The target is COX assembly mitochondrial protein from Cricetidae, possibly a single domain of it.

Target sequence: MALDPAEQHLRHVEKDVLIPKIMREKARERCAEQVEDFTRCCKDSGILMVVKCRKENSALKDCLTAYYNDPAFYEECKLEYLKEREEFRKTGVPTKKRLQKLPTSM

Starting antibody Fv, numbered sequentially along each chain: VH: EVQLQQSGGELAKPGASVKMSCKSSGYNFAAYDIHWAKQAAGAGLEWIGYIFPDIDYTAYNAAFKGKATLAADKSSSTAYMAAAALTSEDSAVYYCARENNGGLLYWGQGTTLTVSS VL: DVLMTQAPLTLPVSLGDQASISCRSSQALEDSDGTTLLEWYLQKPGQSPALLIYKASNRASGVPDRFSGSGSGTDFTLKISRVEAEDLGVYYCFQTYSKPPTFGGGTKLEIK

The two are predicted to dock like this:
Amino acid sequence: MALDPAEQHLRHVEKDVLIPKIMREKARERCAEQVEDFTRCCKDSGILMVVKCRKENSALKDCLTAYYNDPAFYEECKLEYLKEREEFRKTGVPTKKRLQKLPTSM
Amino acid sequence: EVQLQQSGGELAKPGASVKMSCKSSGYNFAAYDIHWAKQAAGAGLEWIGYIFPDIDYTAYNAAFKGKATLAADKSSSTAYMAAAALTSEDSAVYYCARENNGGLLYWGQGTTLTVSS
Amino acid sequence: DVLMTQAPLTLPVSLGDQASISCRSSQALEDSDGTTLLEWYLQKPGQSPALLIYKASNRASGVPDRFSGSGSGTDFTLKISRVEAEDLGVYYCFQTYSKPPTFGGGTKLEIK
Repeated sequence: MALDPAEQHLRHVEKDVLIPKIMREKARERCAEQVEDFTRCCKDSGILMVVKCRKENSALKDCLTAYYNDPAFYEECKLEYLKEREEFRKTGVPTKKRLQKLPTSM
Repeated sequence: EVQLQQSGGELAKPGASVKMSCKSSGYNFAAYDIHWAKQAAGAGLEWIGYIFPDIDYTAYNAAFKGKATLAADKSSSTAYMAAAALTSEDSAVYYCARENNGGLLYWGQGTTLTVSS
Repeated sequence: DVLMTQAPLTLPVSLGDQASISCRSSQALEDSDGTTLLEWYLQKPGQSPALLIYKASNRASGVPDRFSGSGSGTDFTLKISRVEAEDLGVYYCFQTYSKPPTFGGGTKLEIK
């Protein structure tokens, strides 16, 4: 699928909402090991997780932040979004399930 | 052919509400933003807000928060703007427009709202 | 809000003249990829606005090549190389870089 430079224009909703959602989902996938380590520690520690899981939390935070700050990762997510947008614009088949299927962390 | 057809002119009393429509055809309605703008008689254009129908995302100019409400009905390919607590300052032509790749390429014909006692 | 200031407010011309319309923004309009998010619209009497220029210098489809947009940072210009009767109306600049998007106050192009 070839993307014209004009077709790569991003609207405010895309910059502020849609691409960041994809970035969060993809970063958690890339950091799956750190997610698993933190989750396991939290399960084992119960209410004490705030104290006992500091290393696991820091490792997860560092992994995610490295991806959020990586321009190559941003471009990967942007291109994935633009491919989904082009398909949606052509076919009318909603991509809402894929964009709304991410595990939302608040 | 992309077309935006707006509802007919409205005459309202102060304090009333109005809901105007912008019916789209010739493209996938849900996949593009619909912008709204106001132009009072003899005045310039003022941006109100937009809606992205796919996810019902709205953004508003702070000047119109509480005054205007944007909505979309994907099944009828129609965007709506409602305005409440009308005053004579709300008298204007209201336009809808679809964003393209970096511009508002397609415009409706405008809906004239007149608020008078 | 980004203030968009147009000059002149009224531009009287003779048909065939070159016309130049200025738009100045209260802050730079360049996105992180270097794209300038500045548009020009013409509203002819009794009509809806029509897109002329997007991204500061790109002509919209069907716009004659006598229209050209230029500028960067905070200073932007629309030029019409030979004014024709169909070019008369009000010209607006519009920025979409900062929220909310804002229009300039307009420049009325009219016959001397």

All structures here are computed, and every statement about binding rests on a predicted assessment of the interface, not on a measurement.

The first variant carries light-chain Y97K in CDR-L3, where Tyr97 only grazes target His12. Predicted binding is essentially unchanged from the starting design, which remains the baseline. Lysine makes the same glancing contact, suggesting that the aromatic ring contributes little.

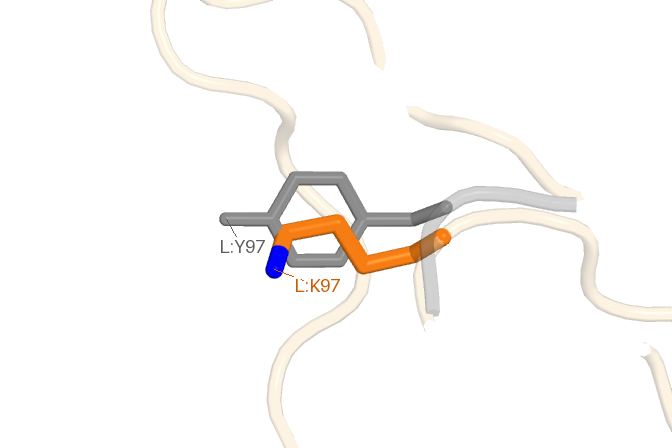
Light-chain Y97K, with the old side chain in gray and the new in orange; target residues, blue in the close-ups, are too distant to appear here. Dashes in these pictures mark polar contacts in a single prediction; the discussion ignores those that don't recur across predictions.

Heavy-chain A30I/D33R alters two CDR-H1 residues: Ala30, which rests against target Phe88, and Asp33, which forms a salt bridge with target Arg11. The variant is predicted to bind much more weakly and is set aside. No reliable pose emerges. Placing an arginine opposite Arg11 would turn attraction into repulsion, a plausible cause, although crowding by the larger Ile30 may also contribute.

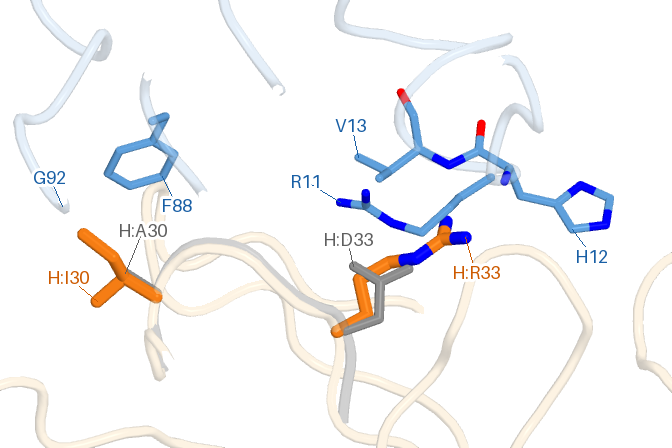
Heavy-chain A30I/D33R, laid onto the baseline pose, with target Arg11, His12, Val13, Phe88 and Gly92.

Heavy-chain F52A is paired with light-chain Y97R. Phe52, in CDR-H2, lies against target Val13 and Leu18, while Tyr97 is at the fringe of His12. This pair is predicted to bind more weakly than the baseline. The complex cannot be placed with confidence, but since position 97 accepts lysine, suspicion falls mainly on removing the ring from a hydrophobic patch.

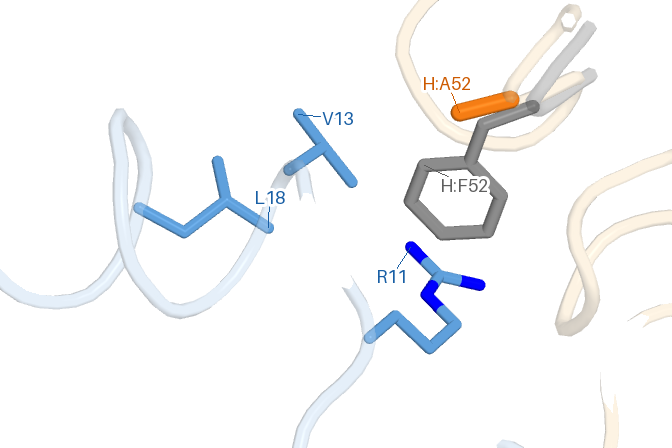
Heavy-chain F52A with target Arg11, Val13 and Leu18.

Heavy-chain N28V replaces a CDR-H1 asparagine that hydrogen-bonds to the backbone of target Phe88. With this mutation the antibody is predicted to bind more tightly, and it becomes the baseline. Val28 packs against target Phe88, Arg89 and Gly92, where a helix gives way to a loop. A compact nonpolar side chain probably gains more by covering this surface than asparagine did from a hydrogen bond made in competition with water.

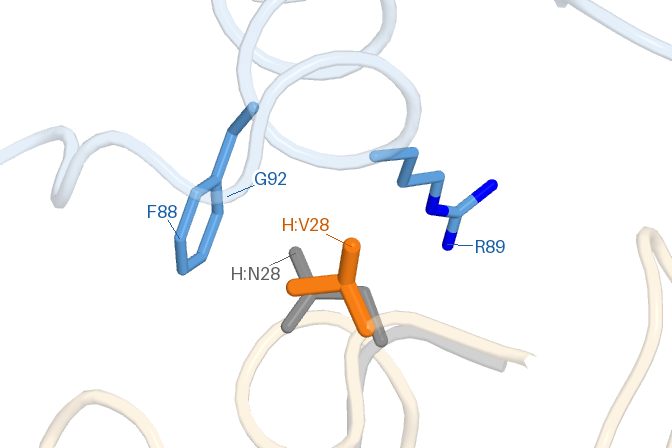
Heavy-chain N28V with target Phe88, Arg89 and Gly92.

The next variant combines heavy-chain Y57P with light-chain D31E. Tyr57 of CDR-H2 covers target Val13 and Val17, and Asp31 of CDR-L1 pairs with target Lys15. Predicted binding is far weaker, so neither mutation is kept. There is no dependable pose to inspect. Proline removes an aromatic surface and restricts the backbone, which seems more disruptive than lengthening an acidic side chain, but the two effects are not separated.

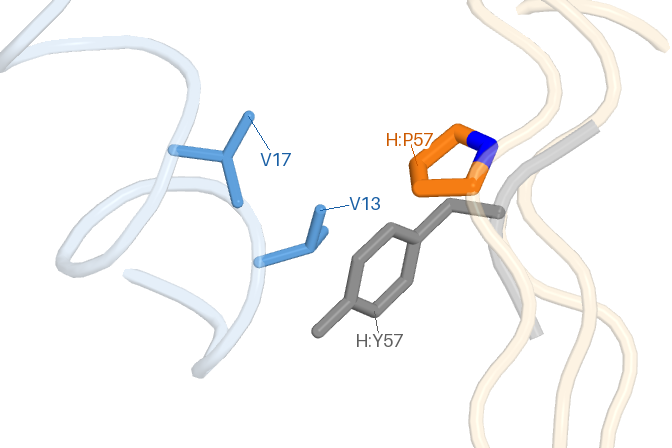
Heavy-chain Y57P with target Val13 and Val17.

Heavy-chain F52I and light-chain T96S change the ring that contacts target Val13 and Leu18 and a CDR-L3 threonine whose backbone hydrogen-bonds to target His12. Together they give a variant predicted to bind much more weakly. The model settles on no convincing arrangement. Serine could in principle preserve a backbone bond, so the poorer fit of a branched side chain in place of a flat ring is the likelier, though unproven, explanation.

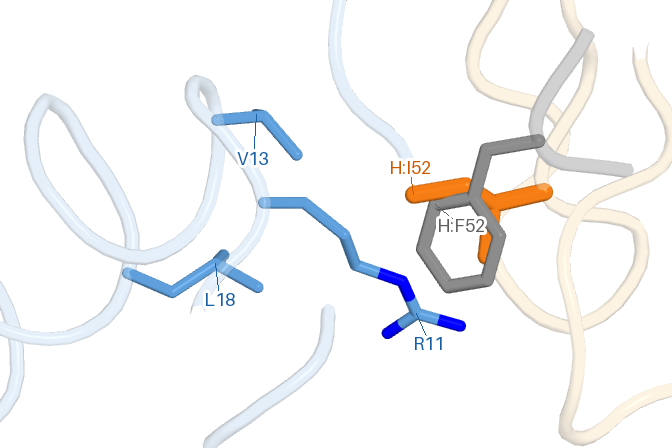
Heavy-chain F52I with target Arg11, Val13 and Leu18.

Light-chain Y97K is now made on the Val28 baseline, where Tyr97 still just brushes target His12. The variant is predicted to bind about equally well, and the baseline stands. Lys97 also stays at the margin of His12, apparently with no partner for its charge.

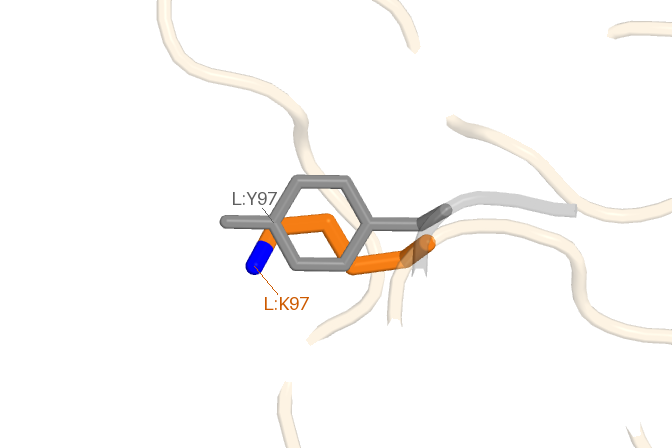
Light-chain Y97K, with no target residue near enough to be drawn.

Heavy-chain F52Y is introduced with light-chain K99R. Phe52 contacts target Val13 and Leu18, while Lys99 of CDR-L3 lies against target His12 and forms a salt bridge with Asp16. The double mutant is predicted to bind more tightly, and both mutations enter the baseline. Tyr52 keeps the hydrophobic contacts and also reaches target Arg11. Arg99 retains both lysine interactions, and nearby light-chain Pro101 now meets His12. Each mutation preserves the existing chemistry while extending the side chain, which may improve the fit; how the gain divides between them is unknown.

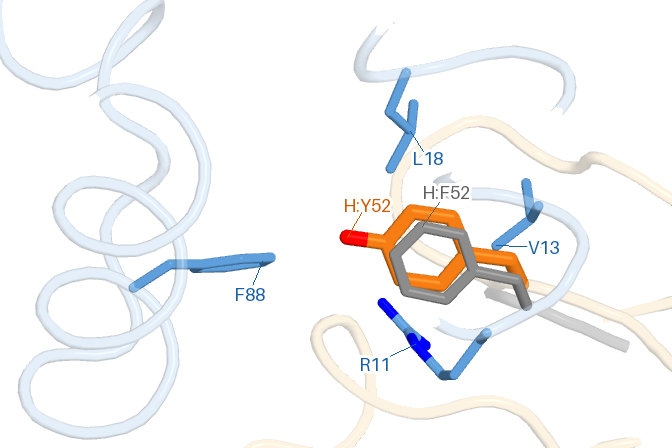
Heavy-chain F52Y with target Arg11, Val13, Leu18 and Phe88.

Heavy-chain D54I/Y57W modifies CDR-H2 at Asp54, which touches target Phe88, and at Tyr57, which sits on Val13 and Val17. The result is predicted to bind far more weakly and is not retained. Both new side chains nevertheless make additional contacts: Ile54 with target Pro94 and Leu99, and Trp57 with target Leu102, Pro103, Thr104 and Met106. Meanwhile, heavy-chain Tyr50 loses its packing against target His12 and Val13 and its hydrogen bond to the Val13 backbone. Contact with the possibly flexible C-terminal tail may be worth little, but these changes do not clearly account for so large a decline.

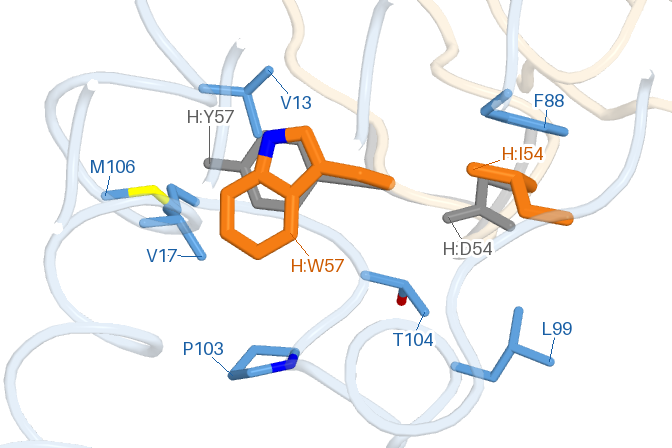
Heavy-chain D54I/Y57W, with the baseline antibody laid onto the new pose, beside target Val13, Val17, Phe88, Leu99, Pro103, Thr104 and Met106.

Light-chain Y97K is tested on the baseline containing Tyr52 and Arg99, again replacing a tyrosine in faint contact with target His12. There is no appreciable change in predicted binding, and tyrosine stays. Lys97 has no persistent target contact here, consistent with a side chain that matters little.

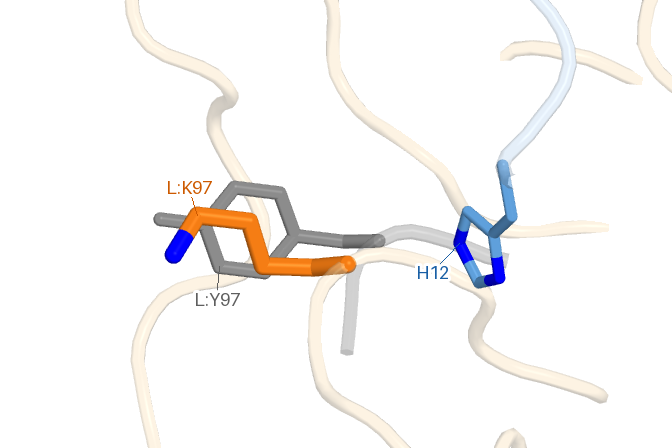
Light-chain Y97K with target His12.

Heavy-chain Y52E is made alone, removing the ring that spans target Arg11, Val13 and Leu18. This variant is predicted to bind much more weakly. It yields no trustworthy pose. Although glutamate might pair with Arg11, it would bring a charge against two hydrophobic residues, and the result supports the inference that position 52 needs an aromatic ring.

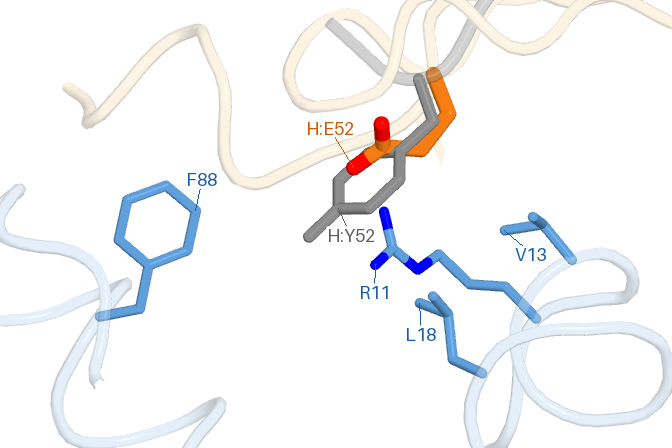
Heavy-chain Y52E with target Arg11, Val13, Leu18 and Phe88.

Light-chain P100E replaces a CDR-L3 proline that has no lasting contact with the target. Tighter binding is predicted, and the mutation is carried forward. Glu100 makes no consistent contact either, but the backbone of light-chain Ser98 gains a hydrogen bond to target His12. Removing proline may let the loop settle more closely around that histidine. Heavy-chain Tyr50 loses its contacts with His12 and Val13 here too, so they appear dispensable, and their loss is unlikely by itself to explain D54I/Y57W.

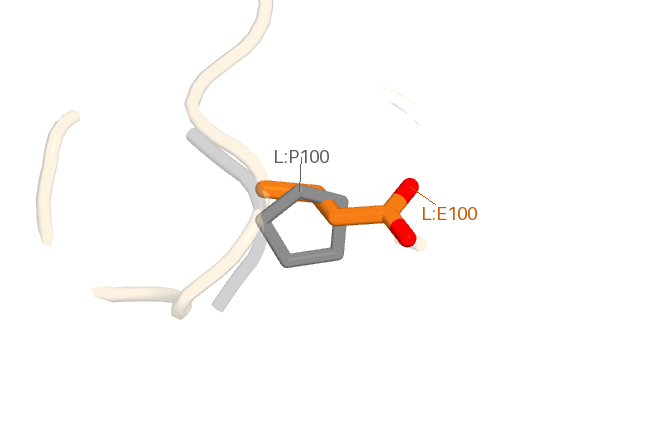
Light-chain P100E, with no target residue within drawing distance.

Heavy-chain I55A shortens a CDR-H2 residue that lightly touches target Val13, Val17 and Leu18. The variant is predicted to bind more weakly, so isoleucine is kept. Ala55 no longer reliably reaches the target, and heavy-chain Tyr52 loses contact with Arg11, although heavy-chain Asn101 gains a hydrogen bond to target Arg89. Ile55 may seal the edge of the hydrophobic patch and help position Tyr52.

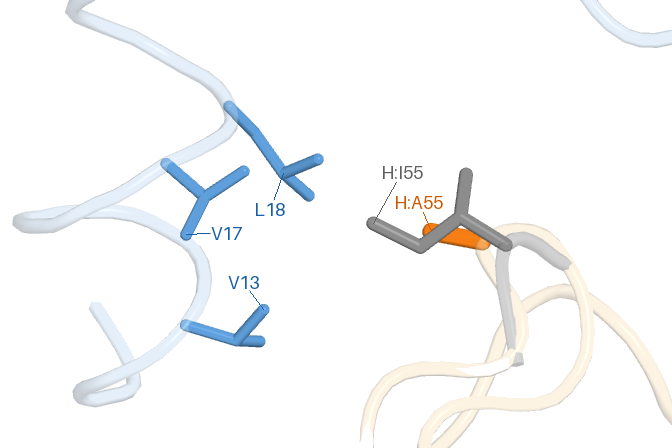
Heavy-chain I55A with target Val13, Val17 and Leu18.

Heavy-chain V28G is combined with light-chain R99Q. In the current baseline, Val28 rests on target Arg89 and Gly92, while Arg99 packs against and hydrogen-bonds to His12 and forms a salt bridge with Asp16. The combination is predicted to bind more weakly and is dropped. Gly28 scarcely reaches its neighbors. Gln99 remains against His12 without the hydrogen bond and offers Asp16 only a neutral hydrogen bond. In the heavy chain, Tyr52 loses target Arg11, Ala30 regains Phe88, and Glu99 forms salt bridges with Arg11 and Arg89. These gains apparently fail to offset the lost packing and charge pairing, and either mutation could be responsible.

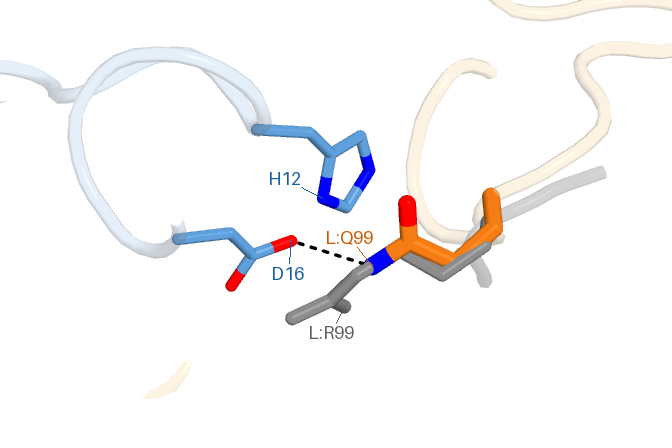
Light-chain R99Q with target His12 and Asp16.

Heavy-chain D54I is examined by itself, replacing the aspartate beside target Phe88. Relative to the baseline, it is predicted to bind more weakly. Ile54 keeps Phe88 and adds target Pro94, so the contacts do not explain the outcome. Aspartate may support the CDR-H2 turn or suit the nearby basic stretch of the target. This mutation may therefore account for part of the decline with D54I/Y57W.

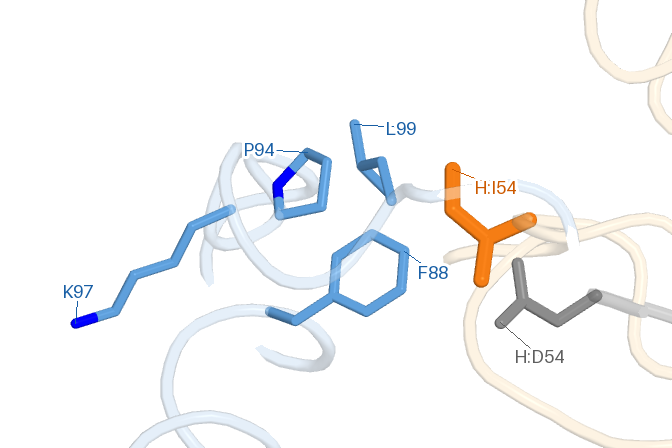
Heavy-chain D54I with target Phe88, Pro94, Lys97 and Leu99.

Heavy-chain A31W/Y52V enlarges one residue and shrinks another. Ala31 fits against target Phe88 and Arg89, with a backbone hydrogen bond to the latter, and Tyr52 covers Arg11, Val13 and Leu18. Much weaker binding is predicted, leaving the baseline in place. No credible pose is found. Tryptophan may not fit the space alanine occupies, but losing the ring at position 52 could suffice, as every variant lacking it fares worse.

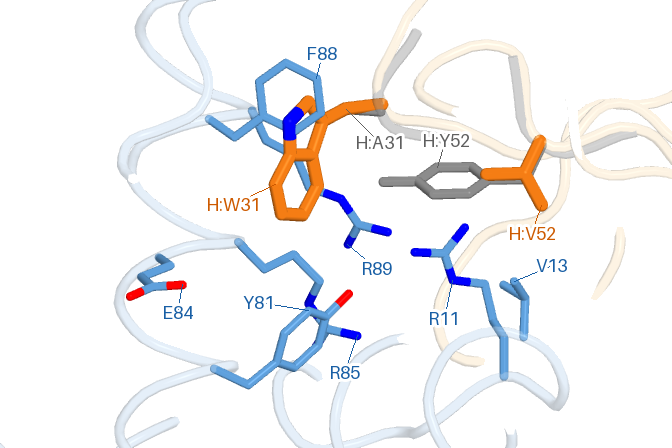
Heavy-chain A31W/Y52V, laid onto the baseline pose, with target Arg11, Val13, Tyr81, Glu84, Arg85, Phe88 and Arg89.

The best design carries heavy-chain N28V/F52Y and light-chain K99R/P100E. It is predicted to bind much more tightly than the starting antibody, with moderate confidence in the modelled interface.

Final sequence: VH: EVQLQQSGGELAKPGASVKMSCKSSGYVFAAYDIHWAKQAAGAGLEWIGYIYPDIDYTAYNAAFKGKATLAADKSSSTAYMAAAALTSEDSAVYYCARENNGGLLYWGQGTTLTVSS VL: DVLMTQAPLTLPVSLGDQASISCRSSQALEDSDGTTLLEWYLQKPGQSPALLIYKASNRASGVPDRFSGSGSGTDFTLKISRVEAEDLGVYYCFQTYSREPTFGGGTKLEIK

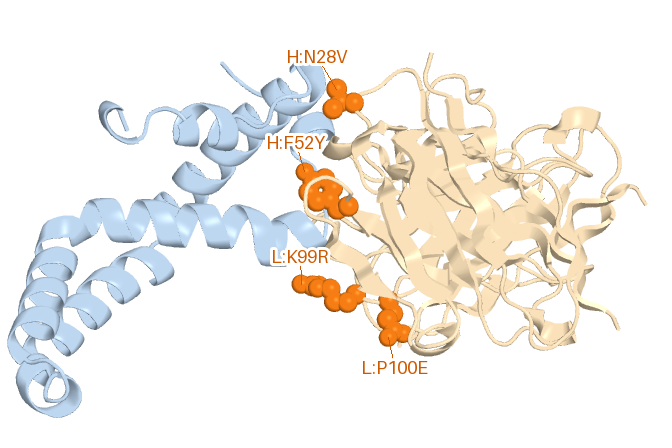
The final complex, with the target in pale blue, the antibody in pale orange and side chains that differ from the start as orange spheres.

The predictions favor a binder that bridges two parts of this target, the segment from Ala6 to Leu18 and the helix end around Phe88 and Arg89. On the Val13, Val17 and Leu18 patch, they favor an aromatic residue at heavy-chain position 52, flanked by Ile55 and Tyr57. Near Arg89 and Gly92, they favor a compact hydrophobic residue such as heavy-chain Val28, with the small Ala31 alongside. The best design matches target charges with heavy-chain Asp33 against Arg11, light-chain Asp31 against Lys15 and light-chain Arg99 against Asp16, though none of these pairs is tested in isolation. Target His12 is held largely by the CDR-L3 backbone, where glutamate is preferred to proline at position 100 and tyrosine and lysine are interchangeable at position 97.

The predictions disfavor losing the ring at heavy-chain position 52, trimming Ile55 to alanine and replacing Asp54 with isoleucine. Less certainly, because the evidence comes from paired mutations, they also disfavor a positive charge facing Arg11, added bulk at heavy-chain positions 30 and 31, and proline or tryptophan at position 57. Extra contacts toward the target's C-terminal tail bring no predicted benefit in the variants that make them.